Binder edits on the acetylase RimI from Polaribacter

The target is ribosomal protein S18 acetylase RimI from Polaribacter, an enzyme of the family that acetylates the amino terminus of a ribosomal protein. The binder is a minibinder of 68 residues.

Target sequence: MFTIRKATSKDVKKLTEVGKKAFYLPHKDAIPKHIMDVYLKENFNEENILKEINNKNFEYRLLYVDDTLAGFSKIILNQKNENINLENVTKMERLYLVEDFFGKGLGKELFKYNLDFIQKENQKGIWLYVWIKNFRAIDFYKKVGFKKIASYDFPISATETRPNYLLFLEF

Starting binder sequence: METAEEQLRRLWAELLELARRIEEKEESGDSSESIERDIEELERIFREFMRLASEHGGYFSFFGNVNV

Predicted starting complex, target first:
């Protein structure tokens, strides 16, 4: 049995801890150590997480399986993108599962919850970036109706890049 | 005139170069004060980068923060 609920100030410590681990492990070999350190310090501290929970355009949702935090999402309402000629669009900033909970359809449930929410919030579509080699995520988003609308090649060192797709689902 | 994308790419390049410089100083045994000064500069540039990125729709994101 799973539940999905809005984060509150009481969740700040747990969300900070889980969020930090969720970003560190997949990305630790992709960028220089010192840039990773500053990213975690600036984005995953309790003060910043509390500020974001209190921001009306930011929506954190927690997914629990029984008493275990199995994942979370962060969306940003009314976040424009230069490649999207619509104003009221939402960014899917983070959609994470804890590894033990992969492959159980929970990511789809968390995504569906956010999709229903943003349609009630008069959003006209939802967009995200995804690494081009994240075939599992790309297949998932394609099946739910996302379309690739741009490609961006982000430098990760002087000689290496990490290409990403911009995916967009218009309602 | 520099576009938001060009500004973001320039700031990221500065972050990469500064991170490289800090690593060189650590390997060569430079003073803690010199290294700390560079770390503070990295933090300042990173905050500017994130501010600009958020104002331009997160257009320039290096962390694909989506999994399923």
């Amino acid at each position: 049995m799973f539940t999905i609920r809005k984060a509150t100030s009481k969740d700040v410590k747990k969300l900070t801890e889980v969020g930090k681990k969720a970003f560190y492990l997949p990305h630790k070999d992709a960028i220089p150590k010192h840039i990773m350190d500053v990213y975690l310090k600036e984005n995953f501290n309790e003060e910043n997480i509390l500020k974001e929970i209190n921001n009306k355009n930011f929506e954190y949702r927690l997914l629990y399986v029984d008493d275990t935090l199995a994942g979370f999402s962060k969306i940003i309402l009314n976040q424009k993108n230069e490649n999207i000629n619509l104003e009221n669009v939402t960014k899917m900033e983070r959609l994470y599962l804890v590894e033990d909970f992969f492959g159980k359809g929970l990511g789809k449930e968390l995504f569906k919850y956010n999709l229903d929410f943003i349609q009630k919030e008069n959003q006209k579509g939802i967009w995200l970036y995804v690494w081009i080699k994240n075939f599992r995520a790309i297949d998932f988003y394609k099946k739910v109706g996302f379309k690739k609308i741009a490609s961006y090649d982000f430098p990760i060192s002087a000689t290496e890049t990490r290409p990403n797709y911009l995916l967009f689902l218009e309602f | 005139m520099e576009t938001a994308e060009e500004q973001l790419r320039r700031l990221w390049a500065e972050l990469l170069e500064l991170a490289r410089r800090i690593e060189e100083k650590e390997e060569s045994g430079d003073s803690s004060e010199s290294i700390e000064r560079d770390i503070e500069e990295l933090e300042r540039i990173f905050r500017e980068f994130m501010r600009l990125a958020s104002e331009h729709g997160g257009y320039f994101s290096f962390f694909g923060n989506v999994n399923v």

Every structure described here is a computer model, and every outcome is a prediction drawn from such models; none of it is measured.

The site on the target combines a helical face, a set of strands and the loops beside them. The helical face offers His34, Ile35, Val38, Tyr39, Lys41 and Glu42, so greasy, aromatic and charged groups lie close together. The strands contribute Leu95, Tyr96, Tyr129 and Phe154, among others, and Pro32 and Pro155 add nonpolar surface. The starting binder has two helices and a C-terminal tail. In its model, Trp12, Leu15, Leu16, Ala19 and Ile22 of helix 1 and Leu42, Glu43, Phe46 and Arg47 of helix 2 meet the target's helical face and nearby loops, while the tail, from about residue 57 onward, runs along the strands. Each candidate below is compared with the reference, the best design up to that point.

Candidate 1. The edit is N67S, in the binder's tail. Asn67 pairs backbone to backbone with the target's Leu95, packs against Tyr96 and Phe102, and uses its side chain to hydrogen-bond the backbone of Leu97. The edit is predicted to be neutral, and the reference stays as it is. Ser67 keeps the pairing with Leu95 but loses the other contacts. The retained backbone pairing may be what matters most here, since the smaller side chain costs nothing visible.

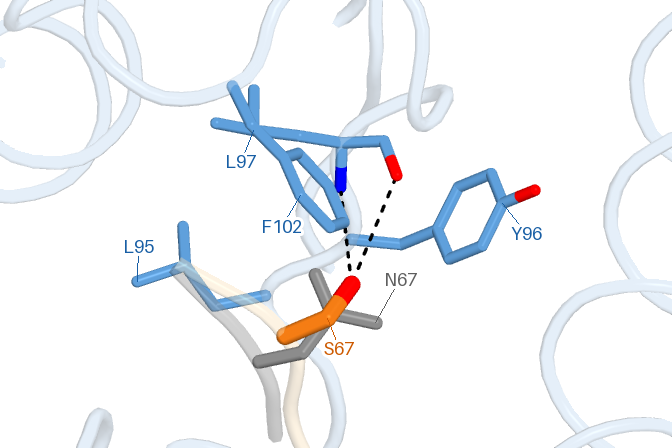
Close-up of N67S, with the old side chain in gray, the new one in orange and the target's Leu95, Tyr96, Leu97 and Phe102 in blue. Dashes in these pictures mark polar contacts in a single prediction; some don't hold up in repeat predictions, and the text doesn't count them.

Candidate 2. The edit is G57Q, where helix 2 gives way to the tail. Gly57 has no side chain and only grazes the target's Gln79, Lys80, Lys91 and Trp127. The edit is favored by the calculation, and the design carrying Gln57 becomes the reference. Gln57 packs on Gln79 and Trp127, hydrogen-bonds Lys91 and pairs through its backbone with Glu82. The neighboring Gly58 also gains backbone hydrogen bonds to Asn83 and Tyr129. A likely reason is that a polar side chain of moderate length fills space that glycine leaves empty, among target groups that can hydrogen-bond.

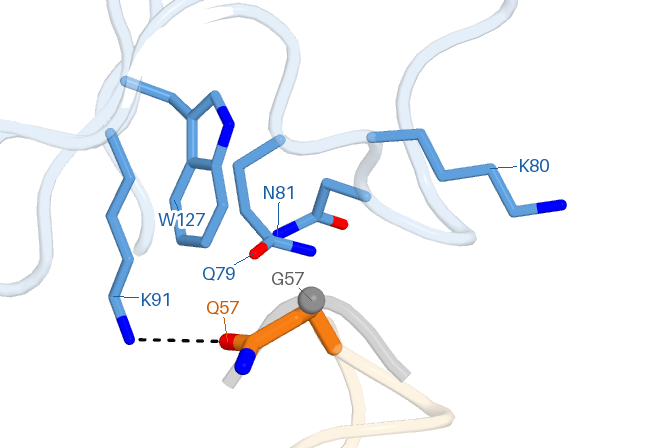
Close-up of G57Q with the target's Gln79, Lys80, Asn81, Lys91 and Trp127.

Candidate 3. Three tail edits are made together: F60Y, F62Y and N65Q. Phe60 packs on the target's Phe154; Phe62 packs on Ile35, Tyr39 and Phe154; Asn65 packs on Val130 and hydrogen-bonds Asn164. The set comes out level with the reference in the prediction and is not carried forward. Tyr60 loses its packing, Tyr62 keeps only Phe154, and Gln65 holds the bond to Asn164 while packing on Tyr129. The backbone pairing between the binder's Asn67 and the target's Leu95 disappears. Gains and losses may offset one another, but the edits cannot be separated.

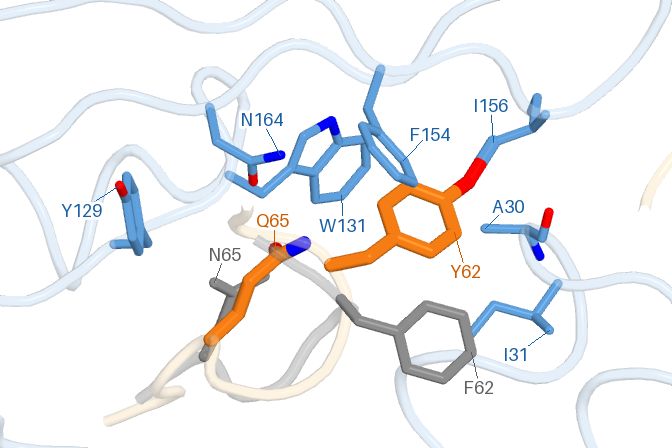
Close-up of F62Y and N65Q with the target's Ala30, Ile31, Tyr129, Trp131, Phe154, Ile156 and Asn164.

Candidate 4. The edit is V68H, at the binder's last residue. Val68 packs on the target's Ala137 and Phe140, and its backbone hydrogen-bonds Arg136. The calculation neither favors nor disfavors the change, so the reference stands. His68 gives up all of these contacts and packs on Phe102 instead. The aromatic ring plausibly finds a substitute partner in another aromatic residue.

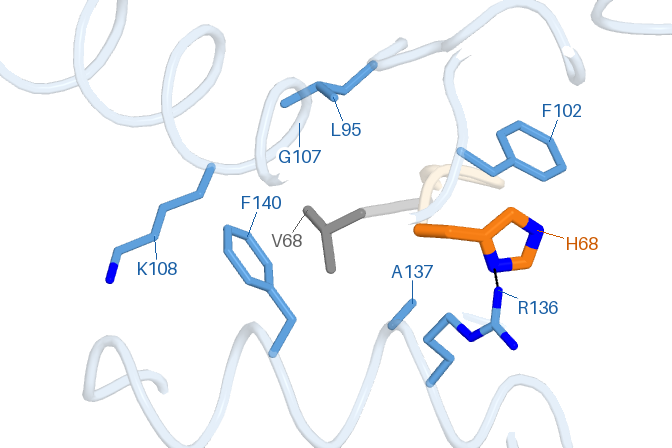
Close-up of V68H with the target's Leu95, Phe102, Gly107, Lys108, Arg136, Ala137 and Phe140.

Candidate 5. The edits are I39R in helix 2 and S61A and N65Q in the tail. Ile39 has no steady contact with the target, Ser61 packs on Tyr129, and Asn65 packs on Val130 and bonds to Asn164. The combined effect is predicted to be neutral, and the reference is kept. Arg39 still finds no steady partner. Ala61 packs on Tyr129, Tyr152 and Asn164 and gains a backbone hydrogen bond to Asn164, while Gln65 pairs with the backbone of Leu95. The binder's His56 loses its hydrogen bond to Glu82. The added tail contacts do not translate into a predicted gain, and the contacts do not say why.

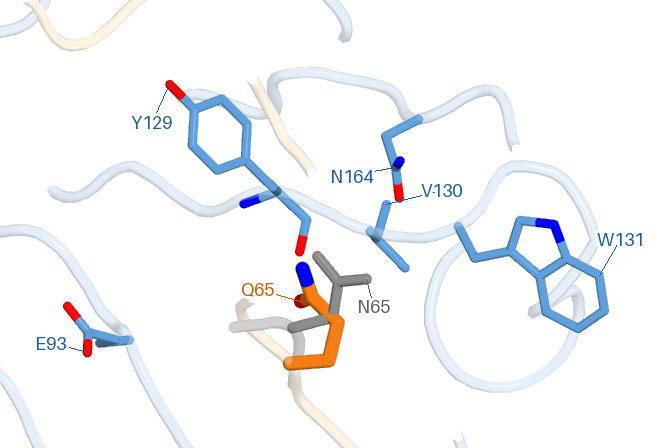
Close-up of N65Q with the target's Glu93, Tyr129, Val130, Trp131 and Asn164.

Candidate 6. The edits are F46N in helix 2 and N65D and V68Q in the tail. Phe46 packs on the target's Val38, Tyr39 and Glu42; Asn65 touches Val130 and Asn164; Val68 touches Arg136, Ala137 and Phe140. The prediction places this candidate about even with the reference, which remains unchanged. Asn46 keeps only Val38, Asp65 makes a backbone hydrogen bond to Arg94, and Gln68 packs on Phe102. Elsewhere in helix 2, Leu42 gains Ile35 and Val38, and Met50 gains Tyr39. These nonpolar contacts may compensate for the lost aromatic ring.

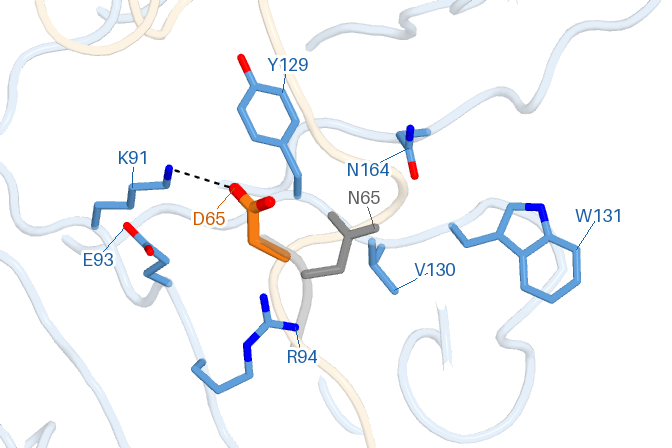
Close-up of N65D with the target's Lys91, Glu93, Arg94, Tyr129, Val130, Trp131 and Asn164.

Candidate 7. The edits are W12M and A19T in helix 1 and F60I in the tail. Trp12 packs on the target's Ile35, Phe154 and Pro155 and hydrogen-bonds the backbone of Pro155; Ala19 packs on Ile35; Phe60 packs on Phe154. The predicted effect is strongly negative, and the set is dropped. Met12 only grazes Pro155, Thr19 packs on His34, and Ile60 still packs on Phe154. The whole binder shifts on the target, and Leu16 loses Pro32 and Pro155. Losing the large aromatic side chain at position 12 is a plausible cause, though the three edits are not tested apart.

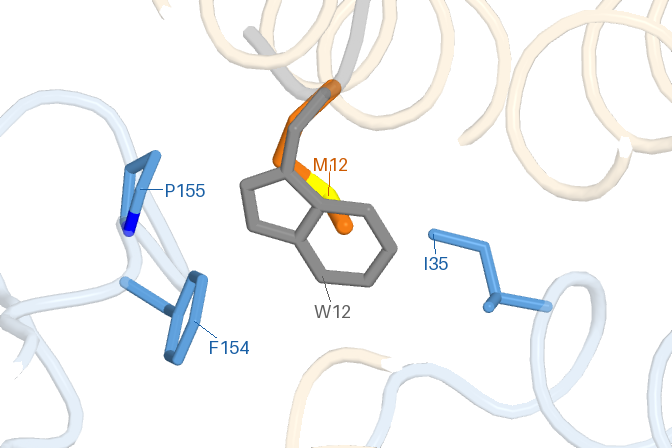
Close-up of W12M with the target's Ile35, Phe154 and Pro155.

Candidate 8. The edit is E43D, in helix 2. Glu43 packs on the target's Val38 and forms a salt bridge with Lys41. The change is predicted to be neutral, and Glu43 stays in the reference. Asp43 repeats both contacts. The two side chains carry the same charge and differ only slightly in length, which probably explains the similar result.

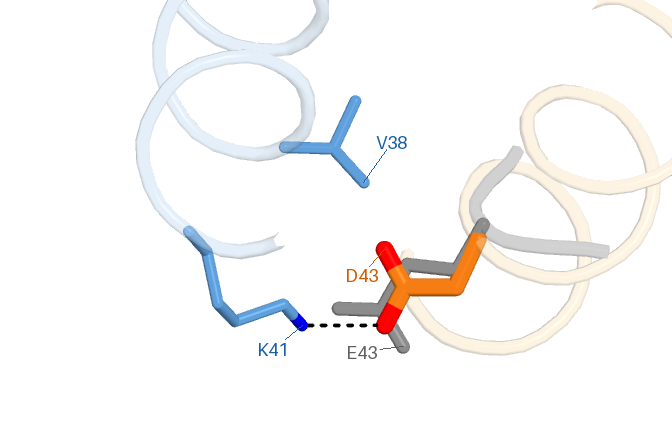
Close-up of E43D with the target's Val38 and Lys41.

Candidate 9. The edit is Y59E, in the tail. In the reference, Tyr59 packs on the target's Glu82. The edit is disfavored by the calculation and is not kept. Glu59 makes only slight contact with Tyr39. Nearby, the binder's Gln57 loses its backbone pairing with Glu82, and Gly58 loses its backbone hydrogen bond to Asn83. A negative charge introduced near the acidic Glu82 is a likely source of the trouble.

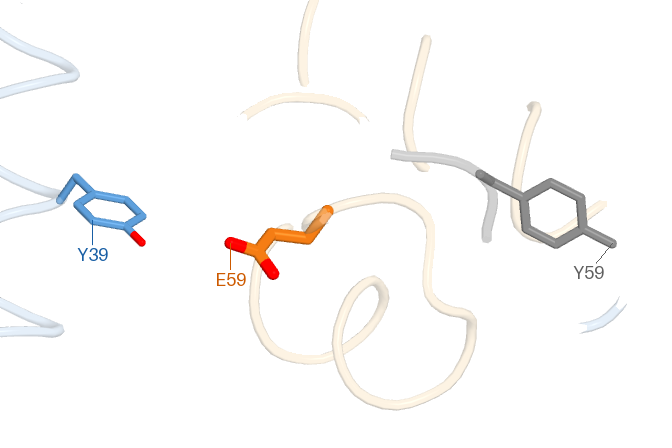
Close-up of Y59E with the target's Tyr39, the old binder being laid onto the new pose.

Candidate 10. The edit is A19I, in helix 1, where Ala19 packs on the target's Ile35. This candidate comes out behind in the prediction, and alanine is retained. Ile19 packs on both His34 and Ile35, so the direct contact grows. Around it, however, Leu16 loses Pro32, Glu26 loses its hydrogen bond to His34, and Phe46 loses Glu42. The bulkier side chain probably disturbs its neighbors more than its own packing repays.

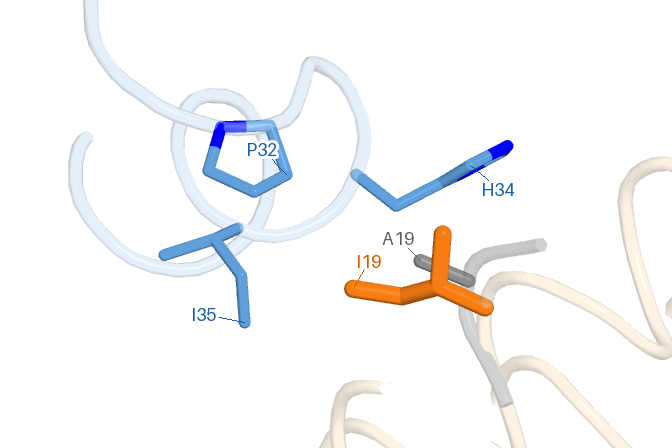
Close-up of A19I with the target's Pro32, His34 and Ile35.

Candidate 11. The edit is I22K, also in helix 1. Ile22 packs on the target's His34. The calculation disfavors the change by a large margin, and the reference keeps isoleucine. Lys22 still packs on His34 and even hydrogen-bonds it, while the binder's Leu42 loses its own packing on that residue. A charged side chain may suit this otherwise nonpolar contact poorly, but the contacts alone do not account for so large a loss.

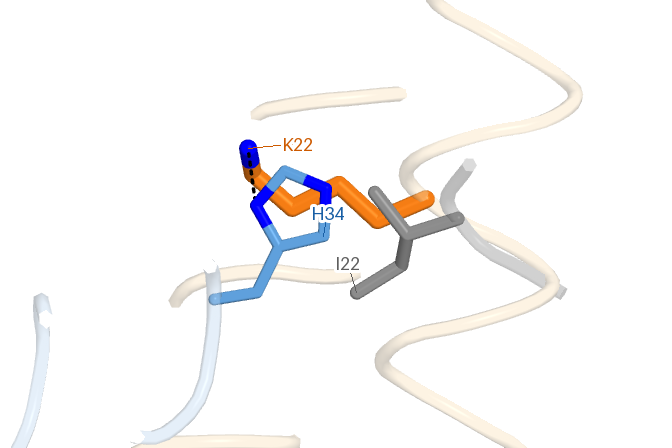
Close-up of I22K with the target's His34.

Candidate 12. The edits are I39V, R47V and M50F, all in helix 2. Ile39 has no steady contact; Arg47 packs on the target's Glu42 and forms a salt bridge with it; Met50 only grazes Tyr39. Together they are predicted to be neutral, and none is carried forward. Val39 and Val47 barely reach the target, so the salt bridge is gone, while Phe50 packs on Tyr39 and Asn43. The new aromatic packing may make up for the lost charge pair.

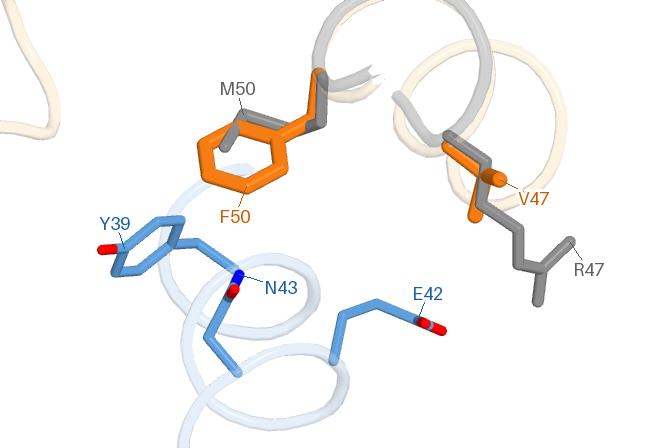
Close-up of M50F and R47V with the target's Tyr39, Glu42 and Asn43.

Candidate 13. The edit is F63W, in the tail. Phe63 packs on the target's Phe23, His27, Ile31, Phe154 and Arg162, and its backbone hydrogen-bonds His27. The outcome is level with the reference, which keeps phenylalanine. Trp63 retains only Phe23 and Ile31. Both side chains are large and aromatic, so the remaining packing may suffice.

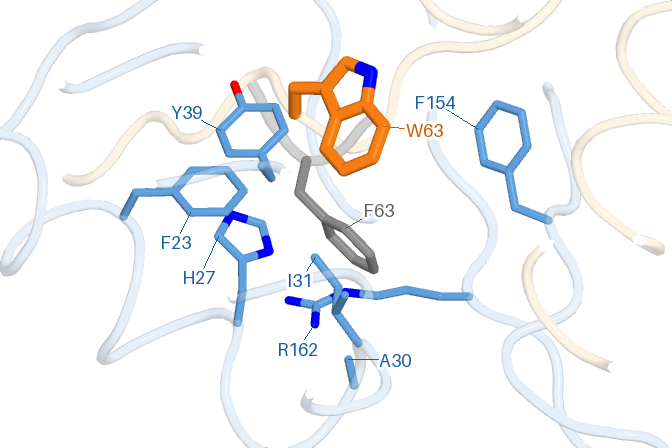
Close-up of F63W with the target's Phe23, His27, Ala30, Ile31, Tyr39, Phe154 and Arg162.

Candidate 14. The edit is N67H, which returns to position 67. In the current reference, Asn67 pairs backbone to backbone with the target's Leu95. The predicted effect is neither positive nor negative, and asparagine stays. His67 loses that pairing but packs on Pro26 and Tyr96, while the binder's Val66 loses Tyr141. The ring's new packing may offset the lost pairing, which therefore does not look indispensable.

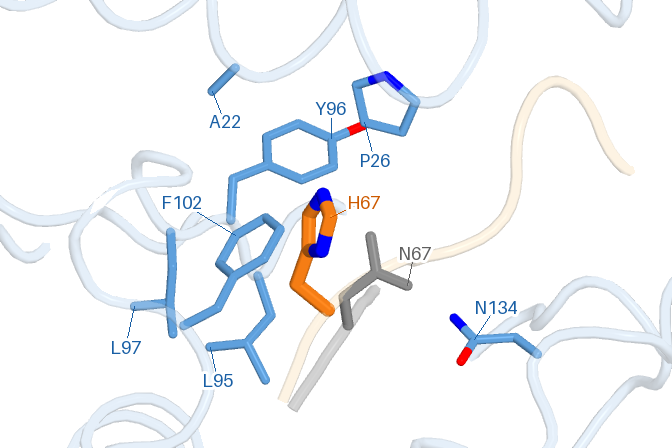
Close-up of N67H with the target's Ala22, Pro26, Leu95, Tyr96, Leu97, Phe102 and Asn134.

Candidate 15. The edits are L42I and F46W in helix 2 and V66M in the tail. Leu42 packs on the target's His34; Phe46 packs on Val38, Tyr39 and Glu42; Val66 packs on Arg94, Leu95, Leu128 and Tyr141. The set is predicted to be deleterious and is set aside. Ile42 moves its packing to Val38, Trp46 keeps all of its partners, and Met66 exchanges Arg94 for Met92. The binder's His56 loses its hydrogen bond to Glu82. These modest changes do not clearly explain the result, nor do they single out one edit.

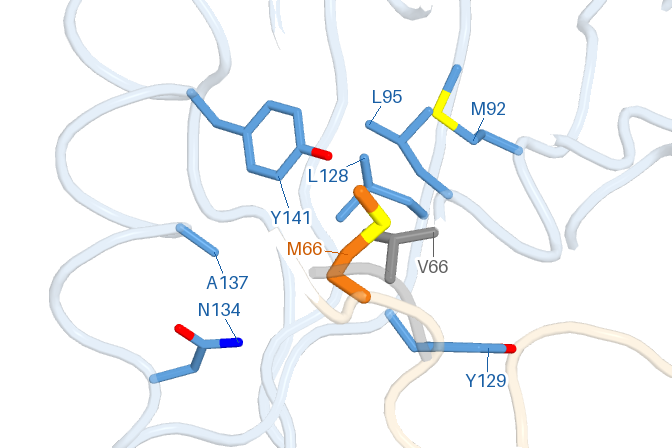
Close-up of V66M with the target's Met92, Leu95, Leu128, Tyr129, Asn134, Ala137 and Tyr141.

Candidate 16. The edits are L42F and E55I in helix 2 and F62Y in the tail. Leu42 packs on the target's His34, Glu55 only grazes Glu82, and Phe62 packs on Ile35, Tyr39 and Phe154. The candidate falls far behind in the prediction, and the reference is unchanged. The model no longer places the binder reliably, so no new contacts can be read from it. F62Y belongs to the neutral set of candidate 3, which may point toward the other two edits, or toward the combination.

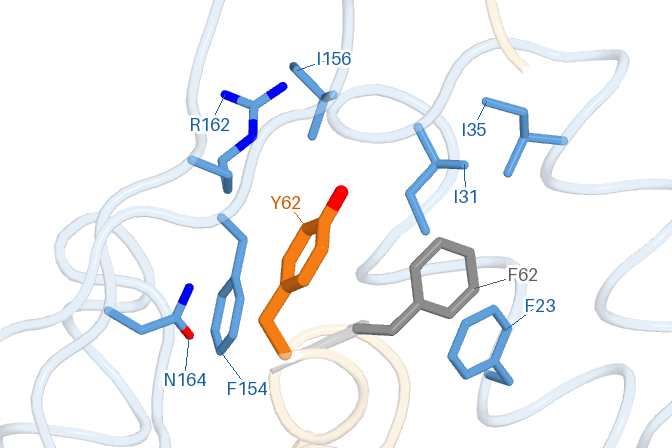
Close-up of F62Y with the target's Phe23, Ile31, Ile35, Phe154, Ile156, Arg162 and Asn164.

Candidate 17. The edits are F60Y, G64D and N65Q, all in the tail. Phe60 packs on the target's Phe154, Gly64 grazes Glu93 and Arg94, and Asn65 touches Val130 and Asn164. The calculation finds no real difference, and the reference stands. Asp64 forms a salt bridge with Lys91 but also sits close to the like-charged Glu93. Gln65 pairs with the backbones of Glu93 and Leu95, while Tyr60 loses Phe154 and Gln57 loses Gln79. The attraction and repulsion at Asp64 may largely cancel.

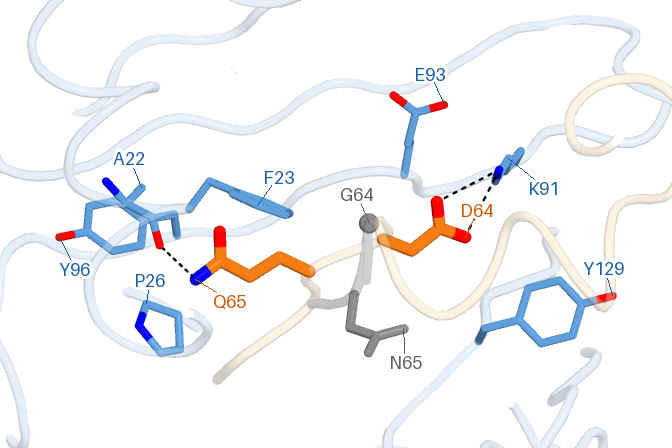
Close-up of N65Q and G64D with the target's Ala22, Phe23, Pro26, Lys91, Glu93, Tyr96 and Tyr129.

Candidate 18. The edits are R9Y in helix 1, M50Q in helix 2 and S61A in the tail. Arg9 barely reaches the target's Asp153, Met50 grazes Tyr39, and Ser61 packs on Tyr129. The combination is predicted to be beneficial, and all three edits enter the reference. Tyr9 hydrogen-bonds the backbone of Asp153 and packs on Pro155; Gln50 hydrogen-bonds Asn43; Ala61 packs on Tyr129, Tyr152 and Asn164, with a backbone hydrogen bond to Asn164. Tyr9 and Gln50 plausibly help by turning grazing contacts into definite ones. Ala61 makes the same contacts in candidate 5, whose set is neutral, but no candidate isolates any of the three.

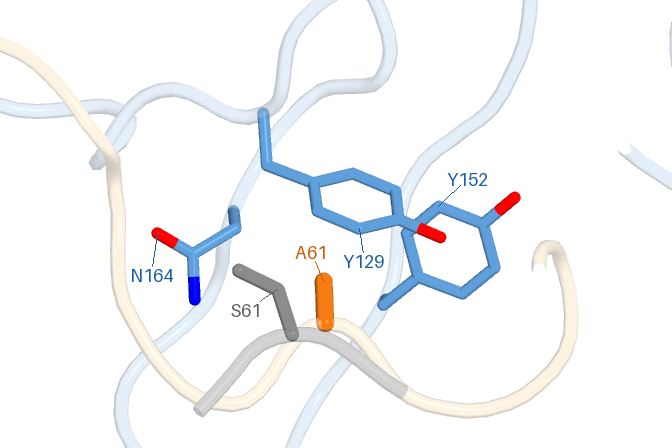
Close-up of S61A with the target's Tyr129, Tyr152 and Asn164.

The best design overall is candidate 18, which carries R9Y, M50Q, G57Q and S61A relative to the start and is predicted to bind better than it.

Final binder sequence: METAEEQLYRLWAELLELARRIEEKEESGDSSESIERDIEELERIFREFQRLASEHQGYFAFFGNVNV

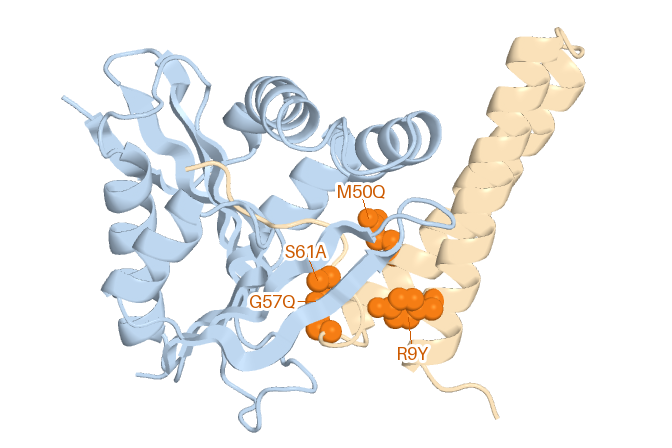
The whole final complex, with the target in pale blue, the binder in pale orange and the side chains that differ from the start as orange spheres.

Taken together, the predictions favor a binder that meets the target's helical face with a compact, mostly nonpolar helix 1. Position 12 appears to want a large aromatic residue that reaches Ile35, Phe154 and Pro155, although its replacement is tested only alongside other edits. Position 19 favors the small alanine, since isoleucine alone is disfavored and threonine occurs in a losing set. Position 22 favors a nonpolar side chain against His34, and lysine is best avoided. At position 9, tyrosine is promising but not isolated.

In helix 2, an acid at position 43 suits Lys41, whether glutamate or aspartate. Leucine is the cautious choice at position 42, because both replacements belong to losing sets. Position 46 tolerates asparagine within a neutral set, so its aromatic ring is not clearly essential, and the same holds for the salt bridge of Arg47. Glutamine at position 50 shares in a gain, while phenylalanine there belongs to a neutral set.

At the start of the tail, glutamine at position 57 has the clearest support, as a polar side chain among Gln79, Lys91 and Trp127. Position 59 favors tyrosine over glutamate, and added negative charge near Glu82 is best avoided. Farther along, positions 63, 67 and 68 accept the single replacements tried, and position 65 accepts glutamine or aspartate within neutral sets. There, the predictions offer little reason to prefer one side chain over another.